A protein surface that mixes acidic, glycine-rich loops with aromatic strands poses an awkward chemical problem: a binder has to cover greasy patches without stranding the charges and backbone groups beside them. The target here was a cupin domain-containing protein from Roseobacteraceae, possibly one domain of a larger chain, and its partner was an 86-residue minibinder. All structures and binding effects below were predicted by a model, and none should be taken as an experimental result.

Target sequence: MKPWIKTGLMVAALATAAMSAQARNVLIENGPDGHPIVTPMPATSVDEIPDIGGLPNKRFLYGTIGGIESAVNVRFGRVEPYGYIAEHEGNSNYVLYVVRGSGSLVNTDGEGNEVSRYEFSAGDVITFRPYTMHYWENGGEVWEFIGVEQRDAQ

Starting binder: GLSFEEAVKDKEFKKLMKELHKLLREEHELRKKYGADHPKTKKVFNKILPVLEKLYKITGDDSIDDLVKELEKDPDAIDSRFHAPF

Modelled complex:
Amino acid sequence: MKPWIKTGLMVAALATAAMSAQARNVLIENGPDGHPIVTPMPATSVDEIPDIGGLPNKRFLYGTIGGIESAVNVRFGRVEPYGYIAEHEGNSNYVLYVVRGSGSLVNTDGEGNEVSRYEFSAGDVITFRPYTMHYWENGGEVWEFIGVEQRDAQ
Amino acid sequence: GLSFEEAVKDKEFKKLMKELHKLLREEHELRKKYGADHPKTKKVFNKILPVLEKLYKITGDDSIDDLVKELEKDPDAIDSRFHAPF
Repeated sequence: MKPWIKTGLMVAALATAAMSAQARNVLIENGPDGHPIVTPMPATSVDEIPDIGGLPNKRFLYGTIGGIESAVNVRFGRVEPYGYIAEHEGNSNYVLYVVRGSGSLVNTDGEGNEVSRYEFSAGDVITFRPYTMHYWENGGEVWEFIGVEQRDAQ
Repeated sequence: GLSFEEAVKDKEFKKLMKELHKLLREEHELRKKYGADHPKTKKVFNKILPVLEKLYKITGDDSIDDLVKELEKDPDAIDSRFHAPF
């Protein structure tokens, strides 16, 4: 990633847009002869990930893009400029990687009052334990993230 | 109705959000323990809808009314709408 610094803004924006519009989903597993094969899976797209209108959210798109059954879900999220994600808490361990953008993570007491905050930016990794109440405020640029959500065994 | 920036500072909005979060946590734990169709789980789920309706009235945000309608039609949307993000 270090070599991309000088050209990263334009290339990163184009690569992200291309990924969101043209992403493919594949499974790699050994075939009948014991060698790895590529199997197409149902495609996902950021533009097809429904706006998760959790209350009150603004300009937030979110969805599951992969996972390991009975272990993790892999989520993708996008918040448009000046969007926000309303106060909430998750119910599992969750690792969030900031793909691009920057903004504010505001931890709360459950009544909307700030108890601490973290100003996030691209490349950050944020790990949430269950039941940690917070809201998010996006800035003037698109914010995108990958989330790895722990699943309960079923 | 209130904008989101105004709403997060409003005392009644904060009270309703606190109640909503309490009910959401309770519903989730009951759903996990007993399943979505169990009477205990449904009882708490049905308490969530009036809270959302009050939030709709304070904010005038039609997306909240749409959410209530979605939950009435598909109760299982509650996880994807409230807990799935993180």

Each round made one or more replacements in the reference, the best design up to that point. The first reference was the starting binder, which the model could not place on the target with confidence.

Round 1 tried R25M in the binder's second helix, and it ranked lower. A charged side chain became a flexible hydrophobic one, but neither design had a reliable pose, so no contact could account for the drop.

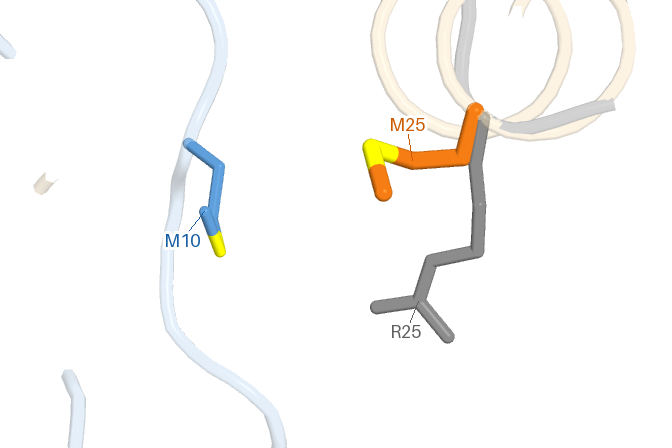
R25M near target M10, with the old binder overlaid on the new pose, the old side chain in gray, the new one in orange and target residues in blue. Dashes in these pictures mark polar contacts in a single prediction; the text follows the consensus of the predictions, so the two can differ.

L52E, in the third helix, ranked lower in round 2. This put a charge in place of a leucine, and the binder's position remained uncertain.

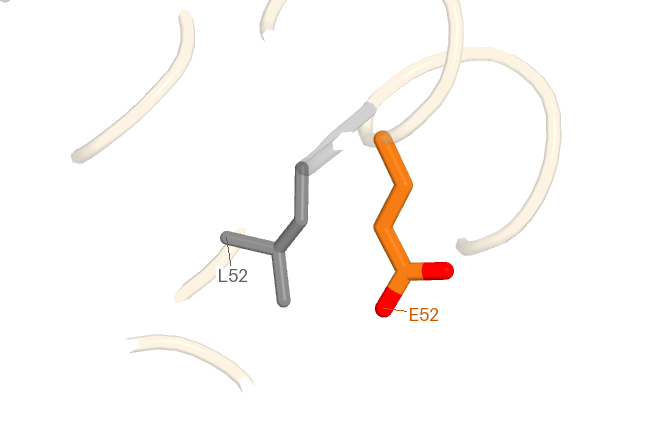
L52E with the old binder overlaid on the new pose and no target residue close enough to draw.

Round 3 paired F4M in the first helix with F13H in the second, and the design ranked lower. Both phenyl rings were gone, but without a dependable pose their roles could not be read.

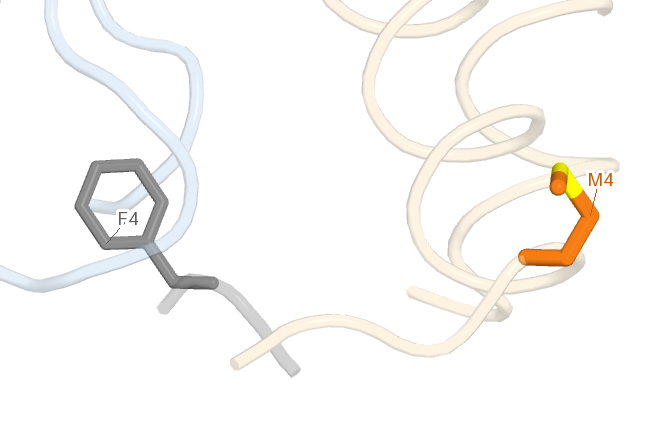
F4M with the old binder overlaid on the new pose and no target residue nearby.

With H21L and H28L in round 4, the ranking fell. Making these second-helix positions more hydrophobic did not settle the binder on a site.

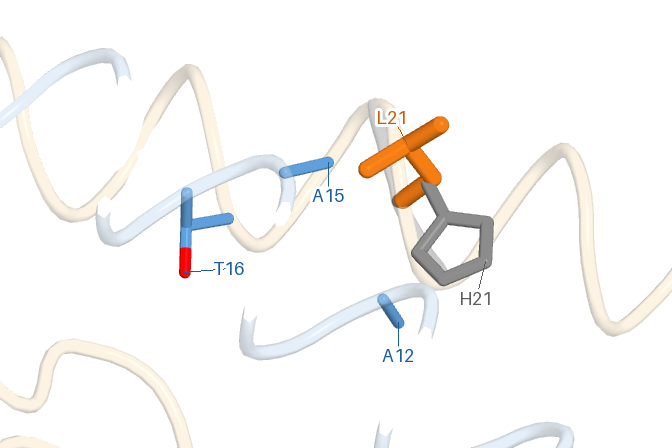
H21L near target A12, A15 and T16, with the old binder overlaid on the new pose.

Round 5 tested R25L, which ranked lower. Like methionine, leucine removed the charge and left the pose unresolved. The starting binder remained the reference.

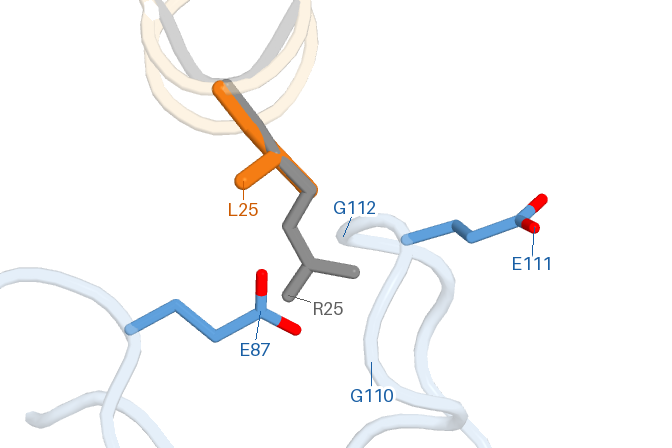
R25L near target E87, G110, E111 and G112, with the old binder overlaid on the new pose.

Round 6 combined H21F with S63L, and the design ranked higher. A credible pose now appeared. The binder's F21 lay against target H88, E89 and M133, while its L63, in the fourth helix, rested on target D51, G54 and P56. Nonpolar surfaces meeting separate loops plausibly anchored the binder, though neither replacement was tested alone. Both were carried forward.

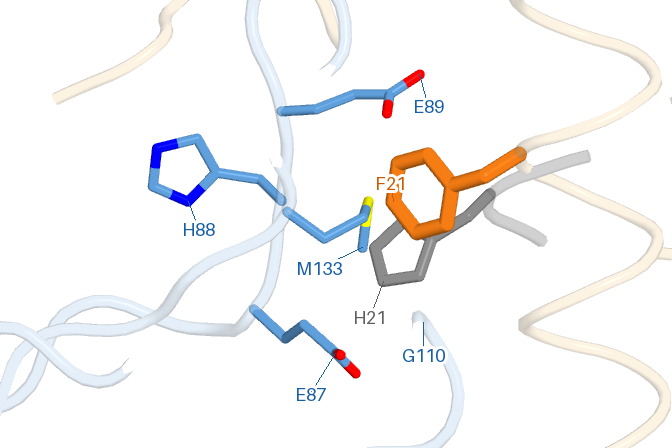
H21F with target E87, H88, E89, G110 and M133.

In round 7, L52H ranked far lower. The binder's L52 had only grazed target G53, yet with histidine the pose became unreliable. So light a contact hardly explained the loss. Since glutamate had also fared poorly here, the leucine may have supported the binder's own helical packing.

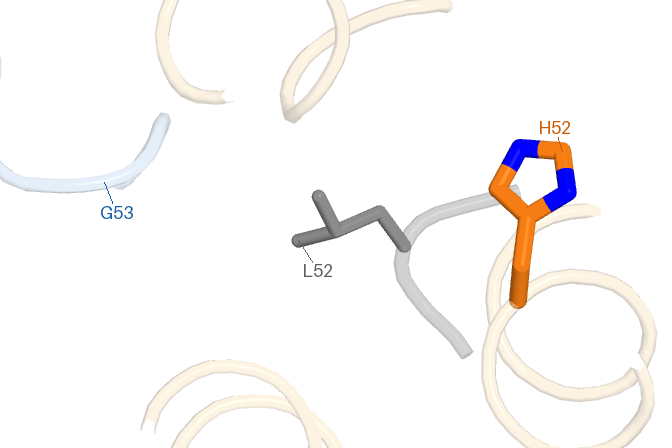
L52H beside target G53, with the variant overlaid on the earlier design's pose.

R25L and A84L went in together in round 8, and the modelled interface deteriorated sharply, leaving no trustworthy pose. In the reference, binder R25 formed a salt bridge with target E89 and a hydrogen bond to the backbone of target Y131, neither possible for a leucine side chain. Binder A84, in the C-terminal tail, had a backbone hydrogen bond to target H88. Losing the arginine was a likely cause, consistent with the earlier rounds, but A84L could have contributed.

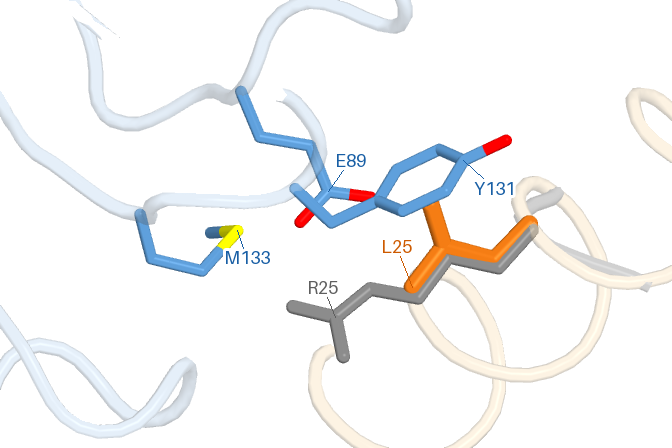
R25L with target E89, Y131 and M133, the variant overlaid on the earlier design's pose.

Round 9 introduced A84E and F86V in the tail, and the modelled interface improved. E84 gave up alanine's backbone bond to target H88 and formed a salt bridge with target R75. V86 lost phenylalanine's packing with target I52, H88 and Y94, but still nestled against F60, Y62, I85 and F145 and kept its backbone hydrogen bonds to H88, H134 and W136. Binder P85 gained a backbone bond to target Y62, and binder D79 a hydrogen bond to target N91. A smaller terminal residue and a matched charge may have seated the tail better, though their shares were not separated. The pair joined the reference.

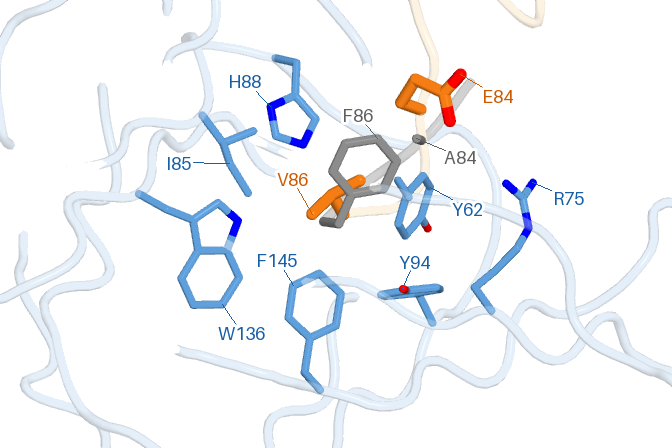
F86V and A84E with target Y62, R75, I85, H88, Y94, W136 and F145.

V68I, in the fourth helix, left the ranking about level in round 10. Neither side chain touched the target consistently. Binder H28 and E29 picked up packing with target Y131, to no clear benefit, and valine stayed.

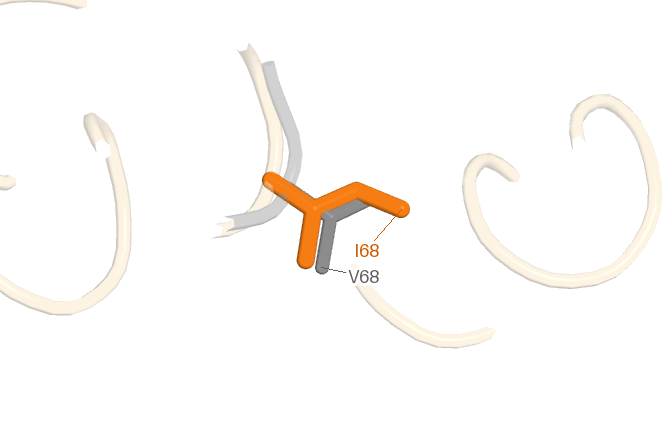
V68I, with no target residue close enough to draw.

Round 11 made L55M in the binder's third helix, which ranked higher and was kept. The leucine had no lasting contact, whereas methionine just brushed the target's own L55. Binder F13 now also packed against that target leucine, and binder H83 against target G90. The flexible methionine perhaps helped mainly by letting its neighbours settle.

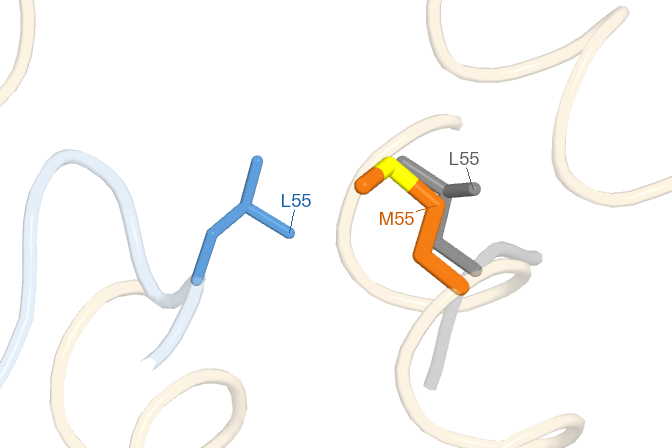
Binder L55M next to the target's L55.

E72K made little difference to the ranking in round 12. This fourth-helix position lacked persistent target contacts with either charge, although binder P85 lost its packing with target R75. The reference was unchanged.

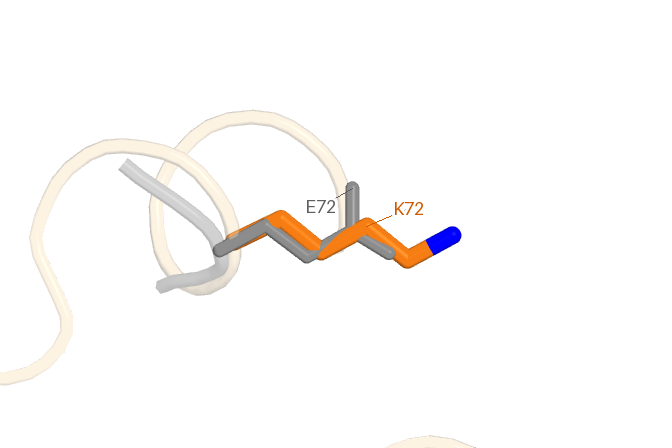
E72K, with no target residue within drawing range.

With M17N in round 13, the modelled interface deteriorated. The methionine, in the second helix, had covered target L55; asparagine instead hydrogen-bonded to target E87, and the pose shifted. Binder F4 and F13 lost their packing with target P56 and L55, respectively, and binder K14 lost its bond to target N113. Binder H83 gained a hydrogen bond to target N91, but binder E84 came close to the similarly charged target E149. Asparagine was probably too short and polar to keep the hydrophobic patch together.

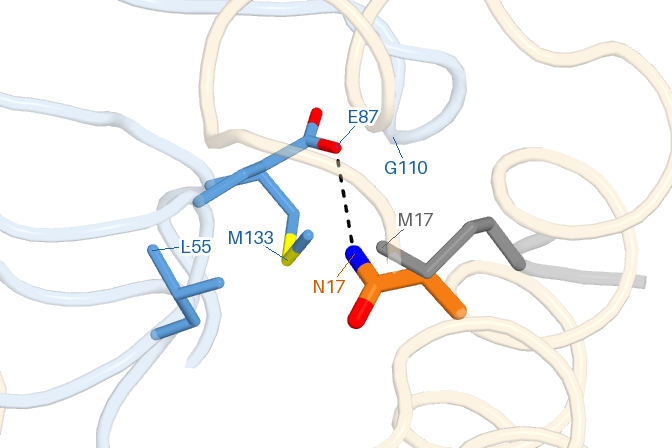
M17N with target L55, E87, G110 and M133.

Round 14 brought R81L and H83F, and the design ranked far lower, with no convincing pose. Binder R81, in the fifth helix, had made a salt bridge with target D51 and a backbone-to-backbone hydrogen bond with target G53. Binder H83 had rested on target G90 and N91. Leucine could not pair with the aspartate, and phenylalanine may have suited that polar loop poorly, but the damage could not be assigned to either alone.

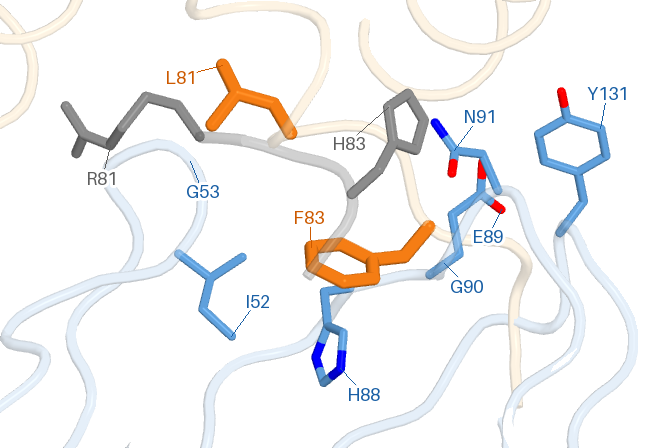
H83F and R81L with target I52, G53, H88, E89, G90, N91 and Y131, the variant overlaid on the earlier design's pose.

L24A, in the second helix, ranked higher in round 15 and entered the reference. Neither residue made steady contact with the target. Nearby, binder F21 traded target H88 and E89 for E87 and G110. Binder H83 gained a hydrogen bond to the backbone of target E89, while binder K18 lost a salt bridge with target E111. Removing bulk may have let the helix sit more comfortably, though the contacts gave no clear explanation.

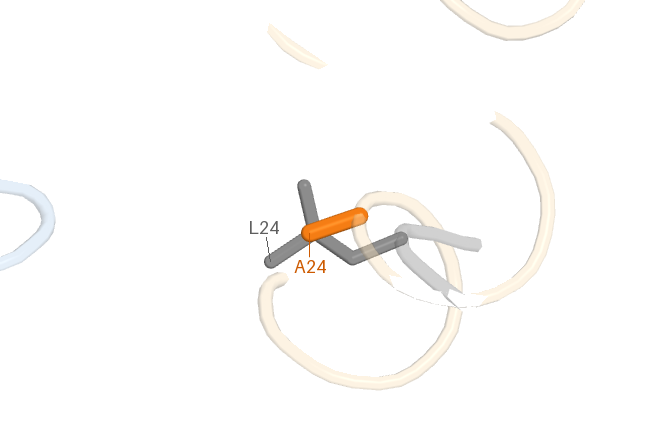
L24A, with no target residue close enough to draw.

Round 16 combined L52E with E70K, and the ranking dropped steeply as the pose lost its definition. Binder L52 had only skimmed target G53, and E70, in the fourth helix, had no regular contact. The result fitted a structural role for L52, although E70K was never tested separately.

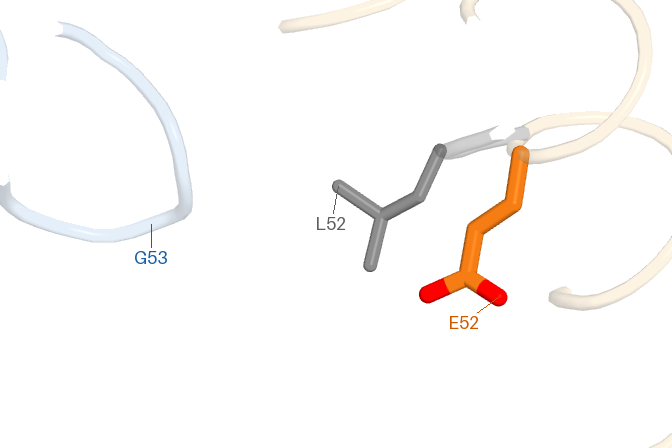
L52E beside target G53, with the variant overlaid on the earlier design's pose.

In round 17, M17K ranked about the same as the reference. Lysine preserved the packing with target L55, reached target E111 and formed a salt bridge with target E87. Binder F21 moved from target E87 and G110 back to H88, and binder K14 lost its bond to target N113, while binder D79 bonded to target N91. Unlike asparagine, lysine had a long hydrocarbon stem that could apparently stand in for methionine. With no net gain, it was not adopted.

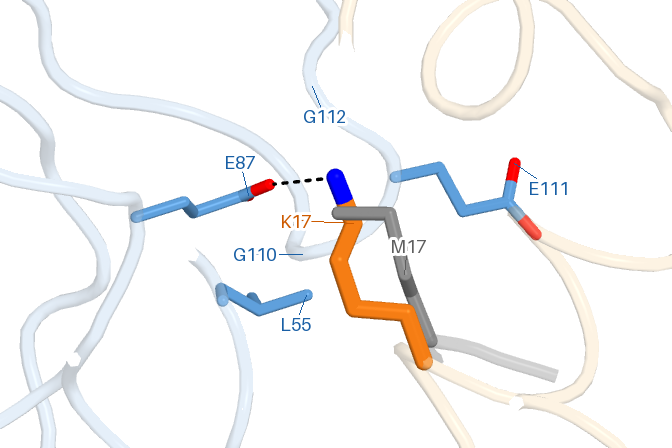
M17K with target L55, E87, G110, E111 and G112.

The best design overall came from round 15 and carried H21F, L24A, L55M, S63L, A84E and F86V. It ranked far higher than the start and had a confidently predicted interface.

Final binder: GLSFEEAVKDKEFKKLMKELFKLAREEHELRKKYGADHPKTKKVFNKILPVLEKMYKITGDDLIDDLVKELEKDPDAIDSRFHEPV

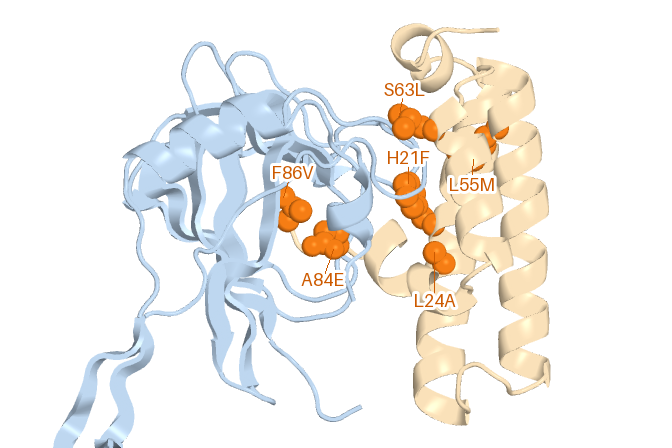
The final complex, with the target in pale blue, the binder in pale orange and the side chains that differ from the start as orange spheres.

For this target, the predictions favored nonpolar cover over the loop around its L55 and P56, supplied by binder F4, F13, M17, F21 and L63. Position 17 appeared to need a long side chain with a greasy stem. The preferred design also matched the surrounding charges, with binder R25 at target E89, R81 at D51 and E84 at R75, while binder H83 hydrogen-bonded to the backbone of target E89. Its tail ended in a compact hydrophobic V86 among target F60, Y62, W136 and F145, held by backbone hydrogen bonds from positions 85 and 86. Behind the interface, the predictions favored a small alanine at binder position 24, methionine at 55 and leucine at 52. They argued against polar or charged residues at 52, a short polar residue at 17, and hydrophobic replacements for R25 or for R81 and H83 together.